User: An arginine near the target's tail sits among the binder's acidic side chains. The target is an XRE-family helix-turn-helix DNA-binding regulator from Nitrobacteraceae.

Target: MAKPDLKVKFGMRIRGLREALGMTQDELAEKIGRGVDTVSNIERGVYGTPIDVAGRIAAALKVNLSELFSFDDEAQPAAGREHRRIVQSLTAILNGLDMKSLLAIKEVIEASVKLAGRRSGRSHR

Starting binder: SEEEREKIELLKDALEVLRAIRKAMRILREKEEEAEEEGEEEEEEEEEEVESIKKLLKLLEEFLEEVEAFLEENYSPEEIAAVKMEEQ

In silico complex, binder last:
């Protein structure tokens, strides 16, 4: 099964964000300094979008540039989605820690990885 | 022998994990205590962060117990004490 082209996914994301704001293609084109045909072609996935243009699109849509690329979460296999959920949960906890706490957790992780590597390097259990 | 040396290095690595866990728990408990003193004027987000710290402390306590059990099962108190003295 062929995966959708990255340009198509990107374009669909832009269209969705633009429509959520009630913004027309003409309005987006004006905000980014391009013609409406260019916006239309970007949304249909016809062109690769230069990074500076993507930055202007993100600004016009009032989102971070990274948000334009948030389109693959639901396409992942169930096992990959569970891994991502766990990572996201840990990240949320870690983001709430001050630097002192975060460094302490980093030390636990590093020591634990070292211990785990030694144990798996021998068949002694 | 090589097996004895490998067993001692494993002991050292496990003791390092214990020290790191105990340090992390001390730091997180201090933060939990600070947040609870301010809890009479609490915000919803601060309550959620304290709950996350409590979950992390519980996980660390369980991990600590697991590593301690591993050490007691595989090493004598004399072996553990000898390595601790060498590192101090």
């Amino acid at each position: 099964m062929a995966k959708p082209d990255l340009k198509v996914k990107f374009g669909m994301r832009i269209r969705g964000l633009r429509e959520a704001l009630g913004m027309t293609q003409d309005e987006l084109a004006e905000k980014i300094g391009r013609g409406v045909d260019t916006v239309s072609n970007i949304e249909r996935g016809v062109y690769g979008t230069p990074i500076d243009v993507a930055g202007r699109i993100a600004a016009a849509l009032k989102v971070n540039l990274s948000e334009l690329f948030s389109f693959d979460d639901e396409a992942q296999p169930a096992a990959g989605r569970e891994h991502r959920r766990i990572v996201q949960s840990l990240t949320a906890i870690l983001n709430g820690l001050d630097m002192k706490s975060l460094l302490a957790i980093k030390e636990v992780i590093e020591a634990s990885v070292k211990l785990a590597g030694r144990r798996s390097g021998r068949s002694h259990r | 022998s090589e097996e004895e040396r490998e067993k001692i290095e494993l002991l050292k690595d496990a003791l390092e994990v214990l020290r790191a866990i105990r340090k992390a728990m001390r730091i997180l408990r201090e933060k939990e205590e600070e947040a609870e003193e301010e809890g009479e004027e609490e915000e919803e987000e601060e309550e959620e962060e304290v709950e996350s710290i409590k979950k992390l402390l519980k996980l660390l306590e369980e991990f600590l117990e697991e590593v301690e059990a591993f050490l007691e099962e595989n090493y004598s108190p004399e072996e553990i004490a000898a390595v601790k003295m060498e590192e101090q």

How do they meet?

Model: The structures and binding outcomes here are all computed, not measured. That arginine is target Arg118, which forms salt bridges with binder Glu6 and Asp13. The binder's first two helices lie along a largely helical stretch of the target, from about Ile93 to Arg119.

User: Binder Lys7 grazes target Arg122, and Leu60 grazes target Ile105 and Val108. Tell me whether Lys7Leu with Leu60Met affects binding.

Model: It seems to: predicted binding weakens sharply. No reliable pose emerges, and such light original contacts don't explain the loss.

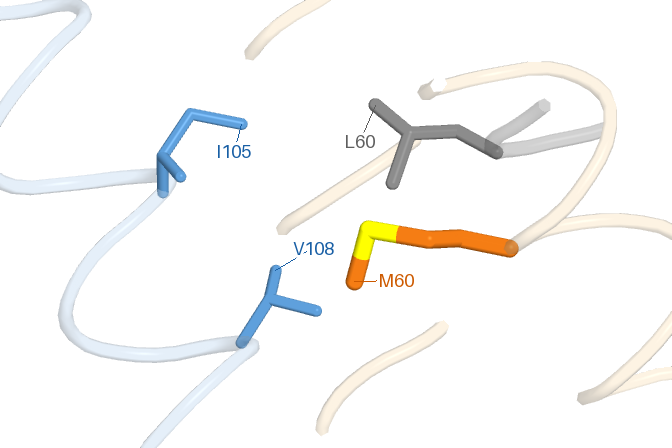
Leu60Met, overlaid on the earlier pose near target Ile105 and Val108, with the old side chain gray, the new orange and target residues blue. The close-ups each come from a single predicted structure, whose polar contacts are dashed; the text follows the consensus of the predictions, so the two can differ.

User: Binder Leu10 rests against target Arg118 and Arg119, and Ala24 against target Ala104. Does Leu10Glu with Ala24Ile weaken binding?

Model: Yes, greatly, by prediction. The placement becomes uncertain. Glutamate may suit the arginines' greasy stems poorly, or isoleucine may crowd Ala104.

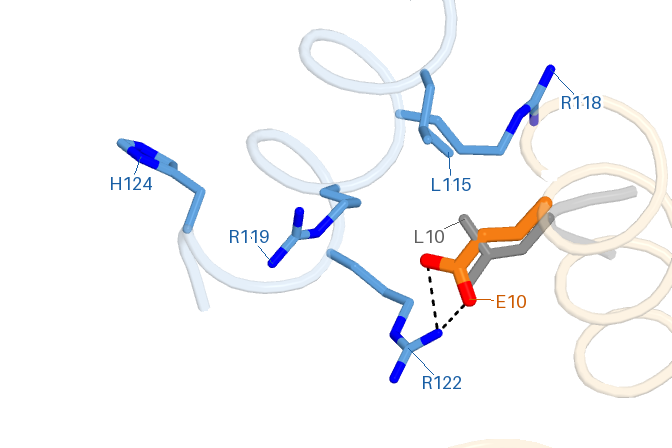
Leu10Glu near target Leu115, Arg118 and Arg119.

User: Binder Ala14 touches target Leu115, Ile21 touches target Val108, and Lys23 pairs with target Glu107. Would ordering Ala14Val, Ile21Asp and Lys23Glu together give me a better binder?

Model: No, a far worse one is predicted, with no dependable pose. Charge against Val108, repulsion from Glu107 and extra bulk at Leu115 could each contribute.

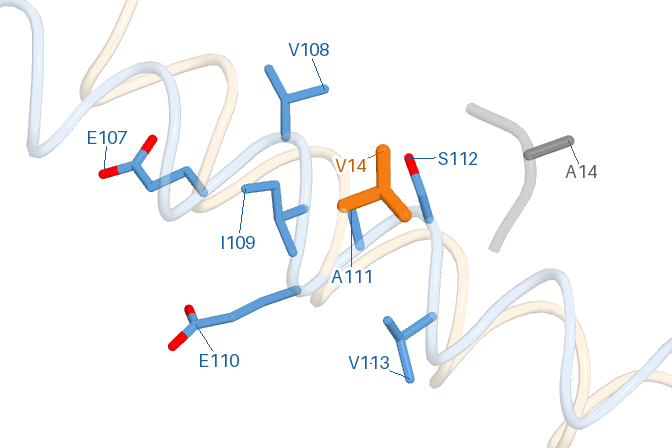
Ala14Val, overlaid on the earlier pose near target Ala111 and Ser112.

User: Binder Leu10 again starts against the arginines, while Lys31 brushes target Asp98 and Ser101. Tell me whether Leu10Ile with Lys31Arg affects binding.

Model: It seems to: predicted binding improves, making this the current lead. Ile10 keeps both arginine contacts, Arg31 settles against Asp98, and binder Ser52 gains target Ile93. Arginine's longer reach may help, though neither mutation is tested alone.

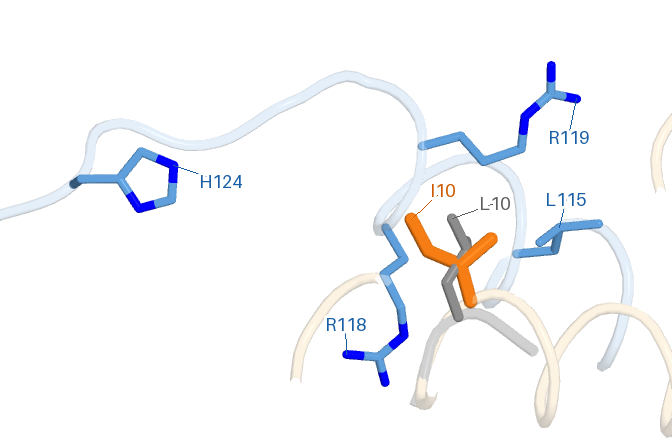
Leu10Ile beside target Arg118 and Arg119.

User: Binder Leu28 skims target Leu97, Ser101 and Ile105, while Leu56 nestles among target Ile93, Leu97 and Ile105. Does Leu28Phe with Leu56Ser weaken binding?

Model: Yes, the predicted drop is large. Phe28 presses closer to its neighbours, but Ser56 makes no lasting contact, and binder Ser52 loses Ile93. Serine is probably too small and polar for this hydrophobic patch.

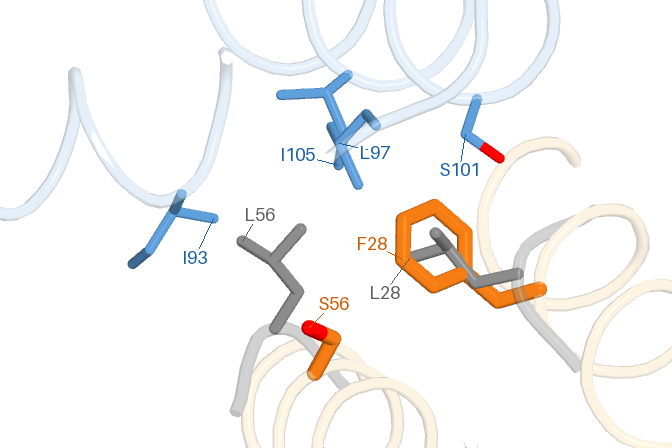
Leu28Phe and Leu56Ser by target Ile93, Leu97, Ser101 and Ile105.

User: Binder Lys23 bridges to target Glu107, and Leu56 covers that patch. Would ordering Lys23Ser with Leu56Asp improve on the current lead?

Model: No, it is predicted to be much worse, and finds no trustworthy pose. Losing a salt bridge while putting charge on a greasy surface is the likely cause.

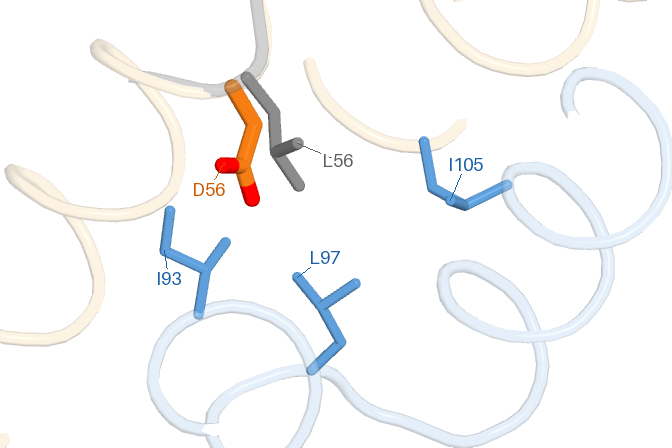
Leu56Asp, overlaid on the earlier pose near target Ile93, Leu97 and Ile105.

User: Binder Glu9 lies against target Arg118, Glu48 has no regular partner, and Phe63 touches target Ser112. Tell me whether combining Glu9Leu, Glu48Arg and Phe63His affects binding.

Model: It seems to: computed binding improves, and all three join the current lead. Leu9 stays against Arg118, Arg48 remains unengaged, His63 hydrogen-bonds to Ser112, and binder Leu60 closes on target Val108. Giving the serine's hydroxyl a partner plausibly helps, but this step cannot apportion credit.

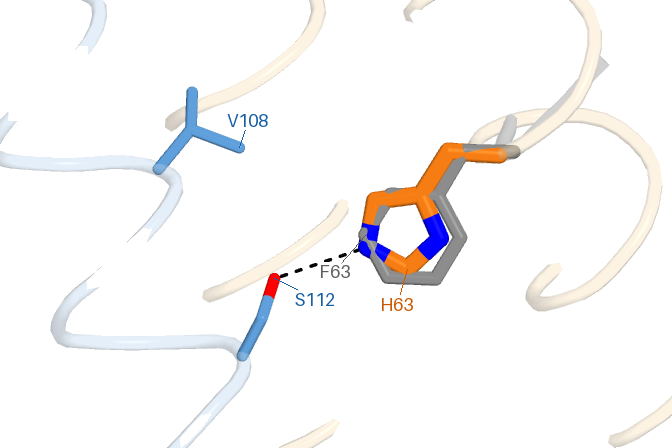
Phe63His near target Val108 and Ser112.

User: Binder Ala20 and Ile21 both contact target Val108. Does Ala20Gly with Ile21Lys weaken binding?

Model: Yes, severely, in the prediction. Both new residues only graze Val108, the binder shifts, and contacts with target Leu115 and Arg118 slip. Glycine may loosen the helix, and lysine probably covers valine poorly.

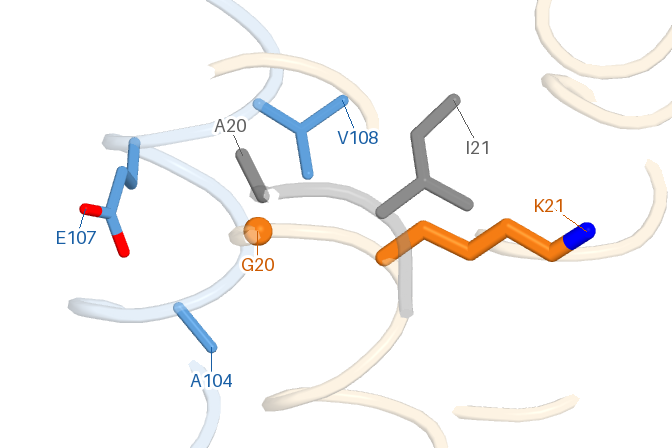
Ala20Gly and Ile21Lys near target Ala104, Glu107 and Val108.

User: Binder Val50 has no stable target contact, and Leu56 meets target Ile93, Leu97 and Ile105. Would ordering Val50Ile with Leu56Met give me a better binder?

Model: Yes, a better one is predicted, and it becomes the current lead. Ile50 stays clear, while Met56 keeps the same partners. Binder Ser52 gains target Gly96, and Ile27 loses target Ser101. Flexible, hydrophobic methionine may fit the patch more comfortably, though Ile50 could act indirectly.

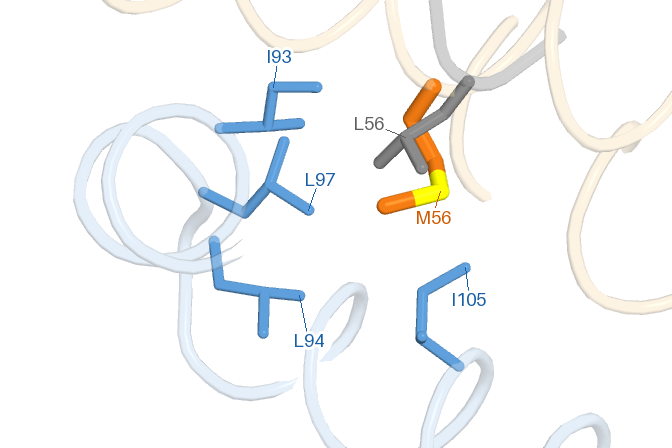
Leu56Met among target Ile93, Leu94, Leu97 and Ile105.

User: Binder Glu51, in the second helix, and Met85, in the third, have no consistent target partners. Tell me whether Glu51Ala with Met85Ala affects binding.

Model: It doesn't appear to in the prediction, so the current lead stays. Neither alanine engages the target, which probably explains the indifference.

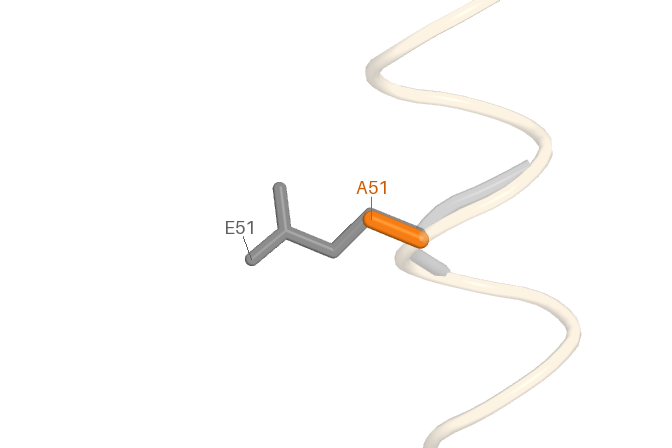
Glu51Ala, with no target residue near enough to draw.

User: Binder Glu45 and Glu61, in the second helix, make no sustained target contact. Does Glu45Ala with Glu61Ser weaken binding?

Model: No, predicted binding looks unaffected, and the current lead stands. The replacements also stay clear, suggesting these charges matter little to the interface.

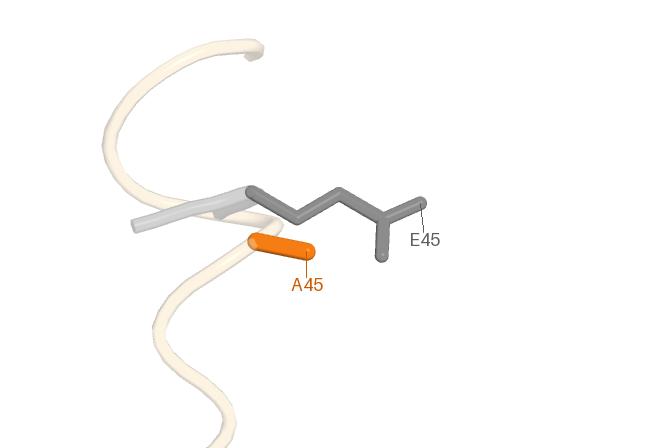
Glu45Ala, with no target residue in drawing range.

User: Binder Leu28 now contacts target Leu97, and Arg31 target Asp98. Would ordering Leu28Phe with Arg31Gln give me a better binder?

Model: No, a worse one, by prediction. Phe28 reaches target Leu97, Ser101 and Ile105, but binder Met56 loses Leu97, and Gln31 merely brushes Asp98 and nearby residues. The ring may displace methionine, and glutamine lacks the charge to complement aspartate.

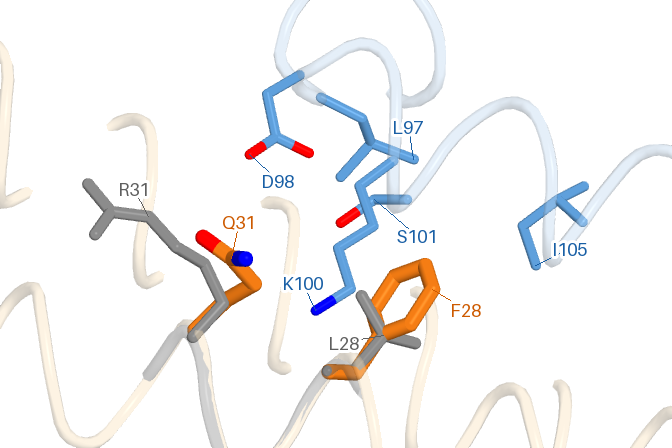
Leu28Phe and Arg31Gln near target Leu97, Asp98, Ser101 and Ile105, with the old binder overlaid on the new pose.

User: Binder Glu16 touches target Ala111 and bridges to target Lys114, while Ala24 faces target Ala104. Tell me whether Glu16Asp with Ala24Leu affects binding.

Model: It seems to: modelled binding falls steeply. Asp16 loses the bridge, probably being too short. Leu24 adds target Ile105 and Val108, and binder Glu6 bridges to Arg118, but Ser52 lets go of target Ile93 and Gly96. Leucine may be wedging the helices apart.

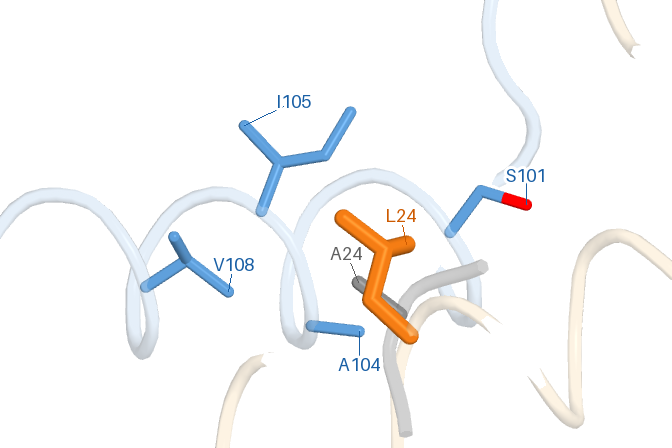
Ala24Leu near target Ala104, Ile105 and Val108.

User: Binder Ala14 sits against target Leu115, and Glu16 pairs with target Lys114. Does Ala14Pro with Glu16Asp weaken binding?

Model: Yes, it is predicted to. Pro14 keeps Leu115, but Asp16 again misses Lys114, and binder Leu9 leaves Arg118. Besides the lost bridge, proline may distort the first helix.

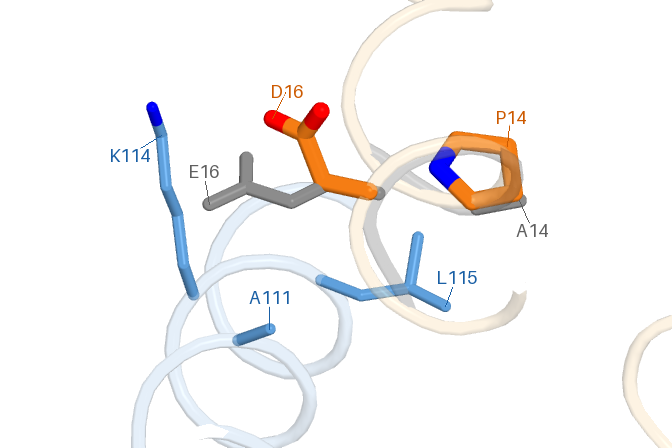
Ala14Pro and Glu16Asp near target Ala111, Lys114 and Leu115.

User: Binder Ile10 lies along target Arg118 and Arg119, and Ala14 meets target Leu115. Would ordering Ile10Phe with Ala14Ile give me a better binder?

Model: No, the prediction is much worse. Ile14 keeps Leu115, but the pose moves and Phe10 swaps the arginines for target Phe69 and Leu115. Binder Asp13 no longer lies against target Lys114, nor binder Phe70 against Arg119. The added bulk probably doesn't fit the original arrangement.

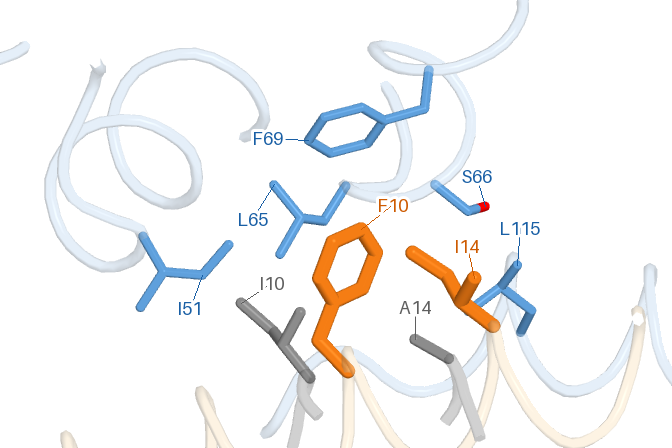
Ile10Phe and Ala14Ile near target Leu65, Phe69 and Leu115, with the old binder overlaid on the new pose.

User: Binder Glu37 and Glu62, in the first and second helices, lack steady target partners. Tell me whether Glu37Ala with Glu62Gly affects binding.

Model: It doesn't appear to: predicted binding is about level, and the current lead is kept. Both positions remain out of contact, which likely explains the tolerance.

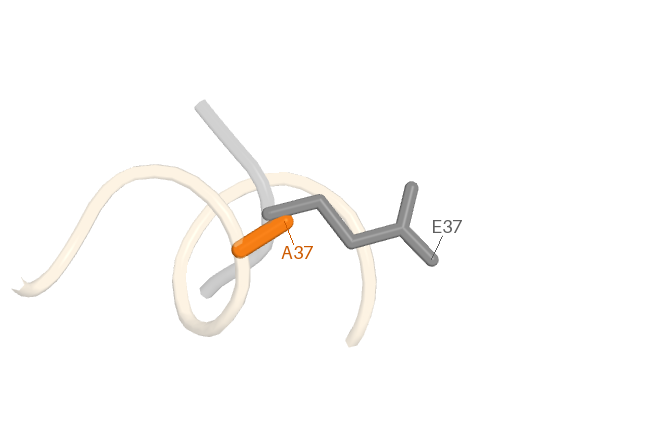
Glu37Ala, with no target residue close enough to show.

User: Which design comes out best?

Model: The current lead, carrying Glu9Leu, Leu10Ile, Lys31Arg, Glu48Arg, Val50Ile, Leu56Met and Phe63His. Its modelled interface is confident, and it is predicted to bind far better than the starting design.

Final binder: SEEEREKILILKDALEVLRAIRKAMRILREREEEAEEEGEEEEEEEEREIESIKKMLKLLEEHLEEVEAFLEENYSPEEIAAVKMEEQ

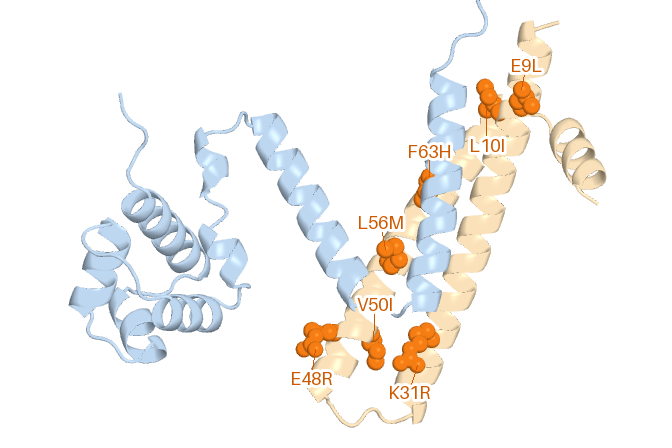
The final complex, with the target pale blue, the binder pale orange and changed side chains as orange spheres.

User: What does this target want from a binder?

Model: The predictions favor hydrophobic cover along its helical face: binder Met56 on target Ile93, Leu97 and Ile105, Ile21 and Leu60 on target Val108, and Val17 on target Ala111 and Leu115. Aliphatic Leu9 and Ile10 suit the arginine end, while small alanines fit binder positions 14, 20 and 24.

Around that core, they favor matched polar partners: binder Asp13 for target Lys114 and Arg118, Glu16 for Lys114, Lys23 for Glu107, Arg31 for Asp98, and His63 for Ser112.

Because the mutations come in groups, each preference is an inference. The predictions argue against charged or small polar residues at binder positions 21 and 56, extra bulk at 14, 24 and 28, glutamate or phenylalanine at 10, a shorter acid at 16, and glycine or proline in the first helix's binding face.